Scientist: The surface our nanobody covers is a mostly helical patch, with an adjoining loop, on a permease prefix domain 1-containing protein from Oscillibacter valericigenes.

The target sequence is: MTRGEYIREVSASLKRLTKREREAIRRELDGHMEDHMESLRELGYDEELAEERTIAAMGDPEEVGRELNKQYPFR

The starting binder is: EVQLVESGGGLVQAGGSLRLSCAASGSISSNDDIGWYRQAPGKQRVVVASILSDGETQYSNSVKGRFTISRDNAKNTVYLQMNSLKPEDTAVYYCWLLDSNSKIYWGQGTQVTVSS

Structure prediction before any mutation:
């Protein structure tokens, strides 16, 4: 699974969010993942392995999406 | 929660050997990645070696053939065998651990000094 695929799967679960809110979440996830990958590259991980470990840290994208979705009121 | 304690540092003449140990106070999982970096005063951090969860080892070019990383999961300990030591290996050596949740833990460091 790539970083882009992960973000798309999380986003697919964000049914209660507006388009603007989904884009904000996408940017936050992308930034968080990039920061983590940079930390791993500094420990000597190559790009592919750094991505693999970072995605493992994020957890199940469906579960992450459901938890994020709960934080928004019905509209 | 994991705490890492390095030991085995000291003063050694060029060409000598040292064995560093990194003992974990909590459980080390077979799914953890573990490694070493070093830092000399006023210099940037330098990657040294790592041993990944699948057993694959990685070494920086400056230490390949001279240093060997290994792990003893029964003892919750990782070792760095350092042979053919050179003055440029002088640094504080830190172990690090990346757990299965990708949380990074750092040791406090052990000084290695290689005299010419």
């Amino acid at each position: 699974m790539t970083r882009g695929e992960y973000i798309r799967e999380v986003s697919a679960s964000l049914k209660r969010l507006t388009k603007r809110e989904r884009e904000a979440i996408r940017r936050e996830l992308d930034g968080h993942m990039e920061d983590h990958m940079e930390s791993l590259r500094e420990l000597g991980y190559d790009e592919e392995l750094a991505e693999e470990r970072t995605i493992a840290a994020m957890g199940d994208p469906e579960e992450v999406g459901r938890e994020l979705n709960k934080q928004y009121p019905f509209r | 929660e994991v705490q890492l304690v390095e030991s085995g540092g000291g003063l050694v003449q060029a060409g000598g050997s040292l064995r560093l140990s990194c003992a974990a106070s909590g459980s080390i999982s077979s799914n953890d990645d573990i490694g070493w970096y070093r830092q000399a005063p006023g210099k940037q951090r330098v990657v040294v070696a790592s041993i990944l969860s699948d057993g694959e080892t990685q070494y920086s070019n400056s230490v390949k053939g001279r240093f060997t990383i290994s792990r003893d999961n029964a003892k919750n300990t990782v070792y760095l065998q350092m042979n053919s030591l050179k003055p440029e290996d002088t640094a504080v050596y830190y172990c690090w651990l990346l757990d299965s949740n990708s949380k990074i833990y750092w040791g406090q460091g052990t000084q290695v000094t290689v005299s010419s």

Numbering each chain sequentially, what holds them together?

Colleague: The structures and binding effects here come from calculation, not experiment. The binder's Trp96, Ile104 and Trp106 gather around target Leu43, while its Asp33 hydrogen-bonds to target Tyr45 and forms a salt bridge with Arg53. Each variant is compared with the parent, the best design so far.

Scientist: Take N31I in CDR1, with L52G and E56S in CDR2. Binder Leu52 rests against target Leu49, while Asn31 and Glu56 have no steady contact. I'm curious whether this holds the target more firmly.

Colleague: Yes, more firmly in the prediction, so it becomes the parent. The pose shifts: binder Ser56 hydrogen-bonds to target Arg53 through backbone and side chain, and binder Asp32 reaches target His36 and Ala57. Gly52 only grazes Arg53, and Ile31 makes no steady contact. Removing the leucine may let CDR2 settle closer, but the three replacements share the credit.

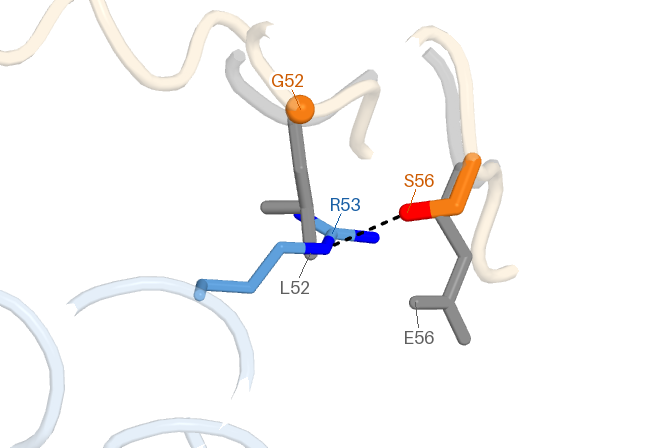
L52G and E56S near target Arg53, with the old binder laid onto the new pose, old side chains gray, new ones orange and target residues blue. Dashes in these pictures mark polar contacts in a single prediction; the text counts only contacts that most of the models share.

Scientist: What consequence do D33S, D54F and S56P have? Binder Asp33 touches target Leu40, Tyr45 and Arg53, Ser56 bonds to Arg53, and Asp54 skims Ala56.

Colleague: Predicted binding becomes far weaker, with no reliable pose. Serine lacks the charge for the salt bridge, and proline cannot donate hydrogen bonds, so the hold on Arg53 probably suffers twice.

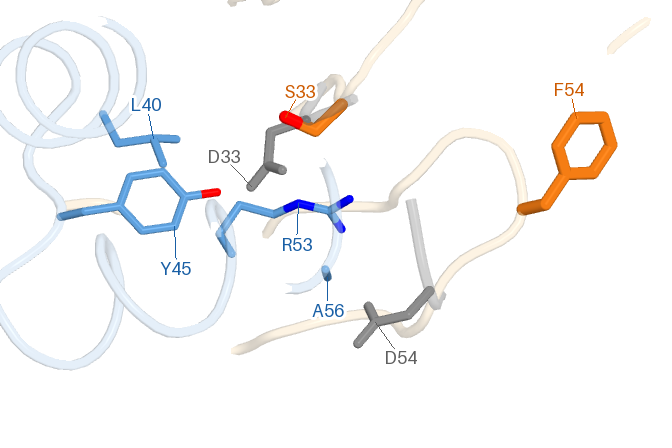
D33S and D54F with target Leu40, Tyr45, Arg53 and Ala56.

Scientist: Do D32K and Q58F improve binding? Binder Asp32 bonds to target His36 and touches Ala57, and Gln58 lies against target Leu49.

Colleague: No, the variant is predicted to bind worse. Lys32 keeps both neighbors and bonds to the Ala57 backbone, and Phe58 still meets Leu49. However, binder Tyr37 loses its packing and hydrogen bond with target Leu43, which may be the cost.

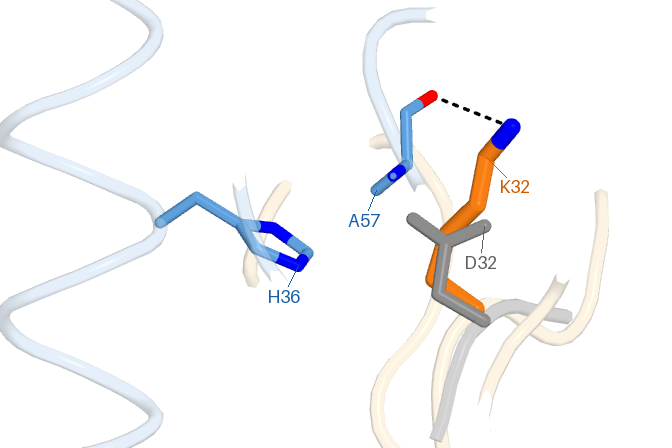
D32K beside target His36 and Ala57.

Scientist: Is the hold firmer with S50A, I51R and, in CDR3, I104L? Binder Ser50 bonds to target Tyr45, Ile51 hardly reaches Arg53, and Ile104 sits against Ser39 and Leu43.

Colleague: No, it is predicted to be far less firm, and no convincing complex forms. Alanine gives up the bonding hydroxyl, while arginine brings positive charge near target Arg53 at a position usually facing the nanobody's core. Either could matter, as could the leucine's different branching.

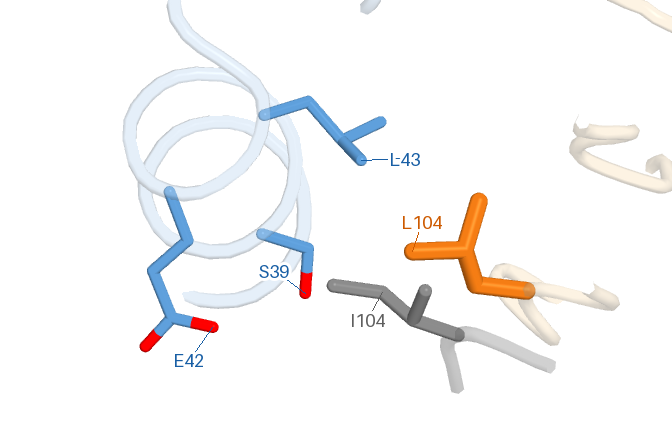
I104L near target Ser39, Glu42 and Leu43.

Scientist: What follows from S50E, S53V and S102A? Binder Ser50 has that Tyr45 bond, and Ser53 brushes target Ala56 and Ala57. Ser102 touches target Asp35 and hydrogen-bonds to His36 and Ser39.

Colleague: Computed binding becomes much weaker, and the binder's placement is uncertain. Alanine cannot supply Ser102's side-chain bonding, and glutamate may be too long for the space beside Tyr45, though the effects can't be separated.

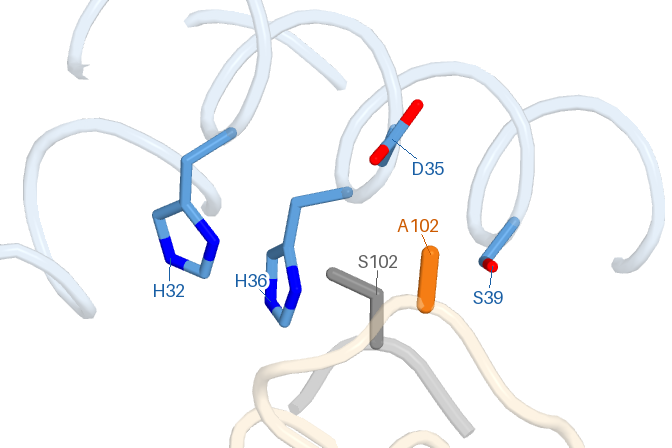
S102A near target His32, Asp35, His36 and Ser39, with the variant laid onto the parent's pose.

Scientist: Does pairing S30D with Q58F help? Binder Ser30 has no steady contact, and Gln58 touches target Leu49.

Colleague: No, predicted binding falls. Asp30 makes no steady contact either, and Phe58 stays on Leu49. Binder Arg45 and Val47 gain contacts around the target's loop, but Tyr37 again lets go of target Leu43. Both variants with Phe58 show that loss, making the ring the likelier cause.

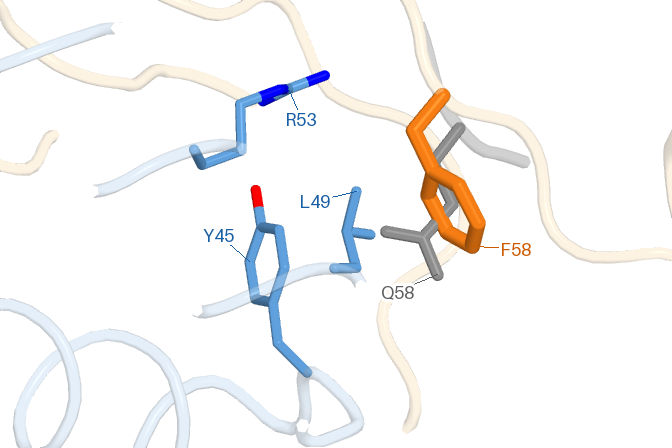
Q58F among target Tyr45, Leu49 and Arg53.

Scientist: I wonder whether D99K and I104P tighten the grip. Binder Asp99 just grazes target His36, and Ile104 covers Ser39 and Leu43.

Colleague: No, the predicted grip is far looser, without a dependable pose. Proline could distort the end of CDR3 and uncover Leu43, and the charge reversal may contribute.

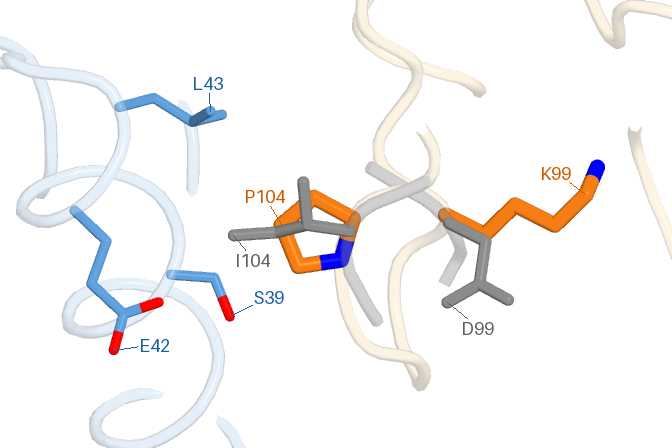
I104P and D99K, with target Ser39, Glu42 and Leu43.

Scientist: What do G52Y, D99Q and I104L do? Binder Gly52 and Asp99 lightly touch target Arg53 and His36, respectively, and Ile104 has its Ser39 and Leu43 contacts.

Colleague: Binding is predicted to weaken greatly, and no clear arrangement emerges. Tyrosine may not fit where glycine lets CDR2 approach. Leu104 has now appeared in two poor variants, but never alone.

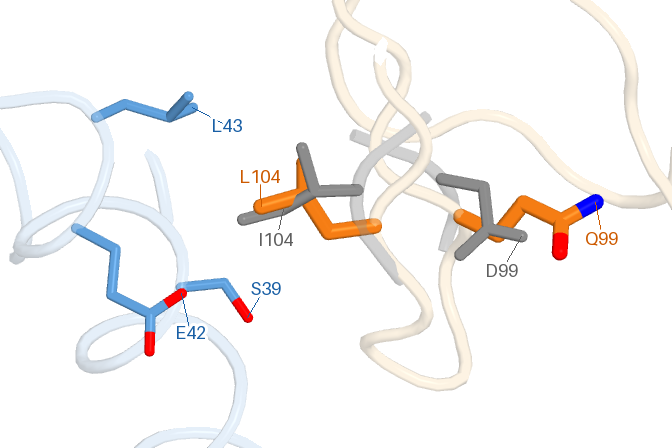
I104L and D99Q, with target Ser39, Glu42 and Leu43.

Scientist: Is binding better with D32K and I34M? Binder Asp32 contacts target His36 and Ala57, and Ile34 has no steady partner on the target.

Colleague: Yes, predicted binding goes up, and this becomes the parent. Lys32 packs against both residues, trading the His36 hydrogen bond for one to the Ala57 backbone. Ala57 lies near a helix end, where exposed carbonyls can suit a lysine. Met34 makes no steady contact but could adjust the loop from within, so neither gets sole credit. The result also strengthens the suspicion of Phe58.

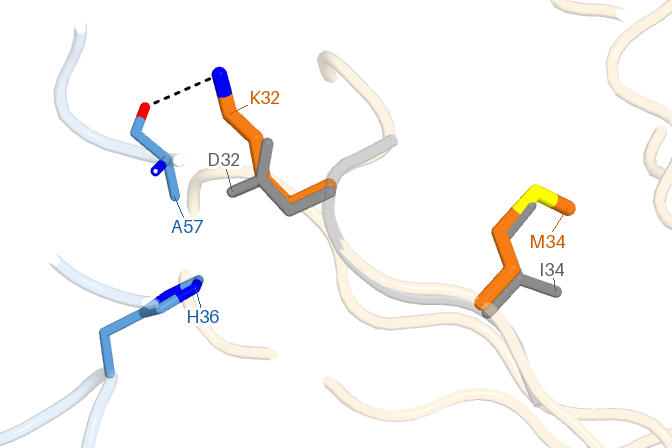
D32K and I34M, with target His36 and Ala57.

Scientist: Do G52V and S53R give a firmer hold than this parent? Binder Gly52 skims target Arg53, and Ser53 skims Ala56 and Ala57.

Colleague: No, a far weaker one is predicted, with no trustworthy pose. Both add bulk close to the helix, and the arginine might also be repelled by target Arg53.

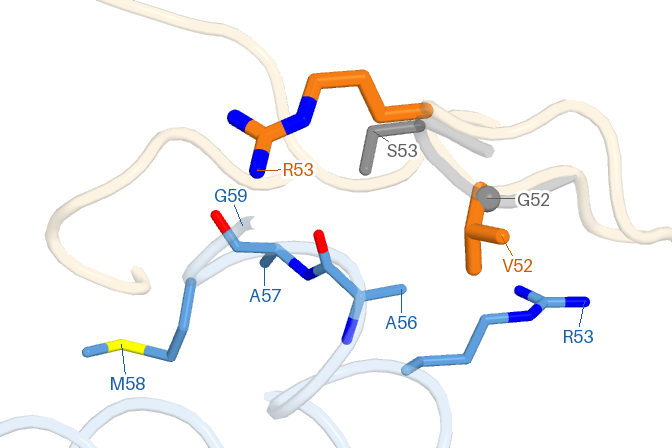
G52V and S53R near target Arg53, Ala56 and Ala57, with the variant laid onto the parent's pose.

Scientist: What is the effect of K32R and S102G? Binder Lys32 touches target His36 and Ala57, and Ser102 engages Asp35, His36 and Ser39.

Colleague: Expected binding drops sharply, and the pose is unresolved. Glycine removes a hydroxyl and may loosen CDR3. Arginine keeps the charge, but its broader tip may fit differently.

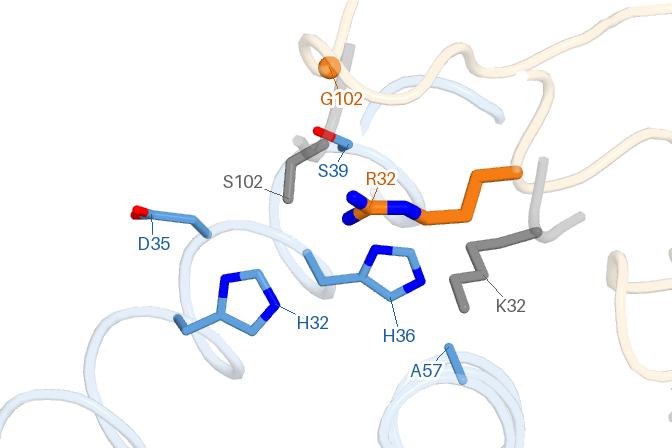
S102G and K32R with target His32, Asp35, His36, Ser39 and Ala57.

Scientist: Do S50A and L98F raise affinity? Binder Ser50 now bonds to both target Tyr45 and Arg53, and Leu98 nestles against His36, Ser39 and Leu40.

Colleague: No, predicted affinity is much lower. Phe98 adds a contact with target Leu43, but the pose shifts, Ala50 scarcely reaches its partners, and binder Lys32 loses His36 and Ala57. Extra hydrophobic contact apparently doesn't make up for the lost bonds.

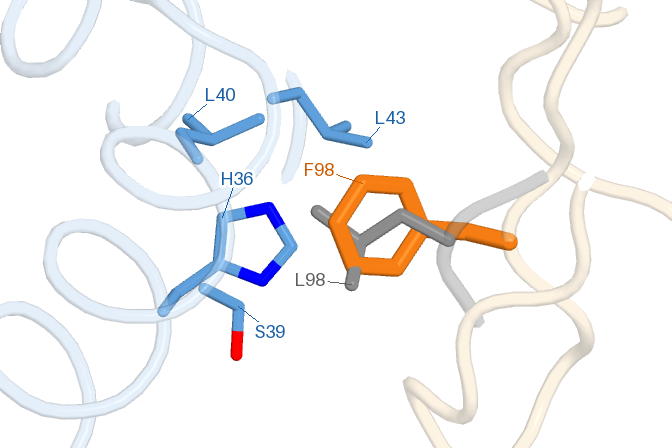
L98F among target His36, Ser39, Leu40 and Leu43.

Scientist: Would S56A, S100K and S102L secure the target more firmly? Binder Ser56 bonds to target Arg53, Ser100 brushes His32, and Ser102 bonds to His36 and Ser39.

Colleague: No, far less firmly by prediction, and no credible pose appears. Two bonding hydroxyls disappear together, and leucine may crowd the helix.

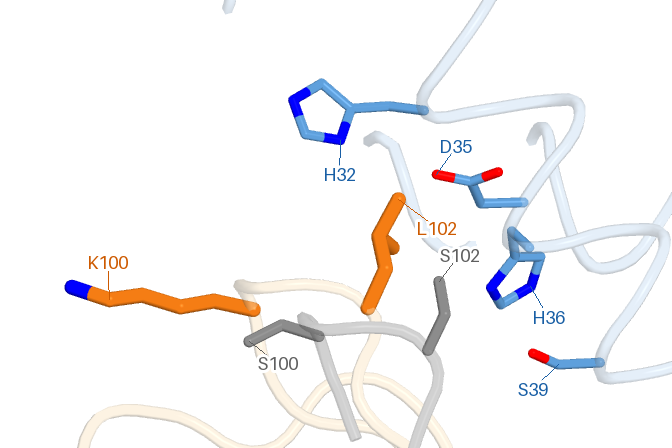
S102L and S100K near target His32, Asp35, His36 and Ser39.

Scientist: How do G52L and S102G affect binding? Binder Gly52 only grazes target Arg53, while Ser102 contacts Asp35, His36 and Ser39.

Colleague: Modelled binding becomes far weaker. Leu52 regains target Leu49, but the pose moves and Gly102 keeps only a backbone bond to His36. Binder Lys32 leaves His36 and Ala57 and ends up near the like-charged target Arg53, which is probably unfavorable.

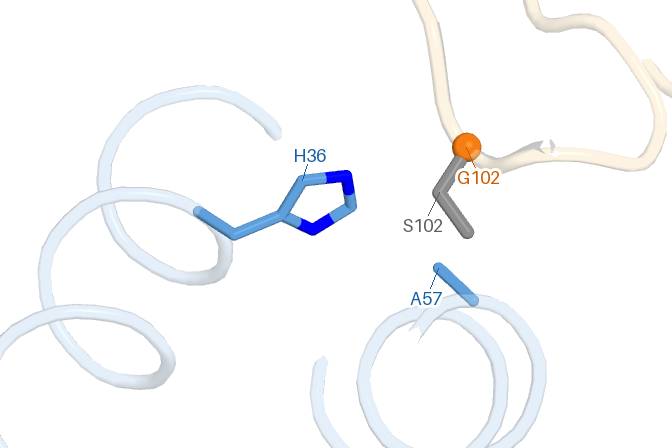
S102G with target His36 and Ala57, the old binder laid onto the new pose.

Scientist: Is there a gain from K32G, S50L and S53L? Binder Lys32 holds target His36 and Ala57, Ser50 bonds to Tyr45 and Arg53, and Ser53 skims Ala56 and Ala57.

Colleague: No, a large loss is predicted. Gly32 has no steady contact, Leu50 touches Tyr45 without bonding, and Leu53 hardly meets Arg53. Binder Asp54 gains a salt bridge to target Arg53, but Ser56 loses its backbone bond there. One new charge pair seems unable to replace so many hydrogen bonds.

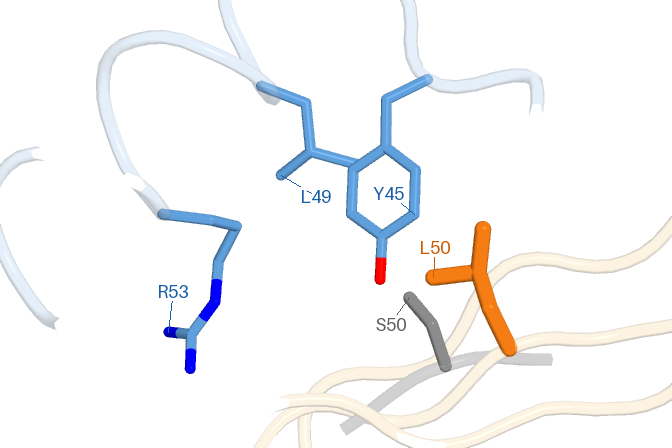
S50L beside target Tyr45, Leu49 and Arg53.

Scientist: Do G52L and I104V make the hold firmer? Binder Gly52 is just within reach of target Arg53, and Ile104 lies on Ser39 and Leu43.

Colleague: No, the computed hold is much weaker. Val104 keeps only Leu43. Leu52 again meets target Leu49, the pose shifts, and binder Lys32 loses its contacts. Both variants restoring Leu52 do this, suggesting that its bulk pushes the binder out of position.

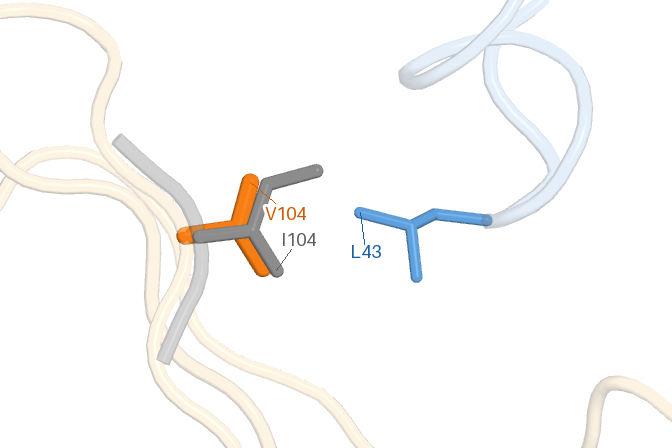
I104V beside target Leu43, with the old binder laid onto the new pose.

Scientist: Which design comes out best overall?

Colleague: The one carrying N31I, D32K, I34M, L52G and E56S. It is predicted to bind far better than the start, with moderate confidence in its interface.

Its sequence is: EVQLVESGGGLVQAGGSLRLSCAASGSISSIKDMGWYRQAPGKQRVVVASIGSDGSTQYSNSVKGRFTISRDNAKNTVYLQMNSLKPEDTAVYYCWLLDSNSKIYWGQGTQVTVSS

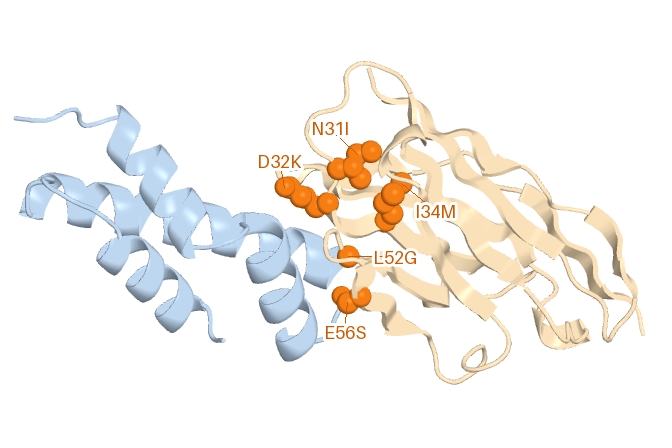
The final complex, with the target pale blue, the binder pale orange and side chains that differ from the start as orange spheres.

Scientist: So what does this target want from a binder?

Colleague: The predictions favor hydrophobic cover for target Leu43, from binder Tyr37, Trp96, Ile104 and Trp106, with Leu98 against target Leu40. Target Tyr45 and Arg53 suit short polar partners: the binder's acidic Asp33 and the hydroxyls of Ser50 and, for Arg53, Ser56. Around target His36, they favor binder Ser102, along with Lys32 reaching the Ala57 backbone, in company with Met34.

They disfavor bulk at binder positions 52 and 53, phenylalanine at 58, and replacing Ser50, Ser102 or Ile104. Since the replacements always come in groups, each preference is an inference, but the common theme is a close approach that preserves the hydrogen bonds beside the hydrophobic patch.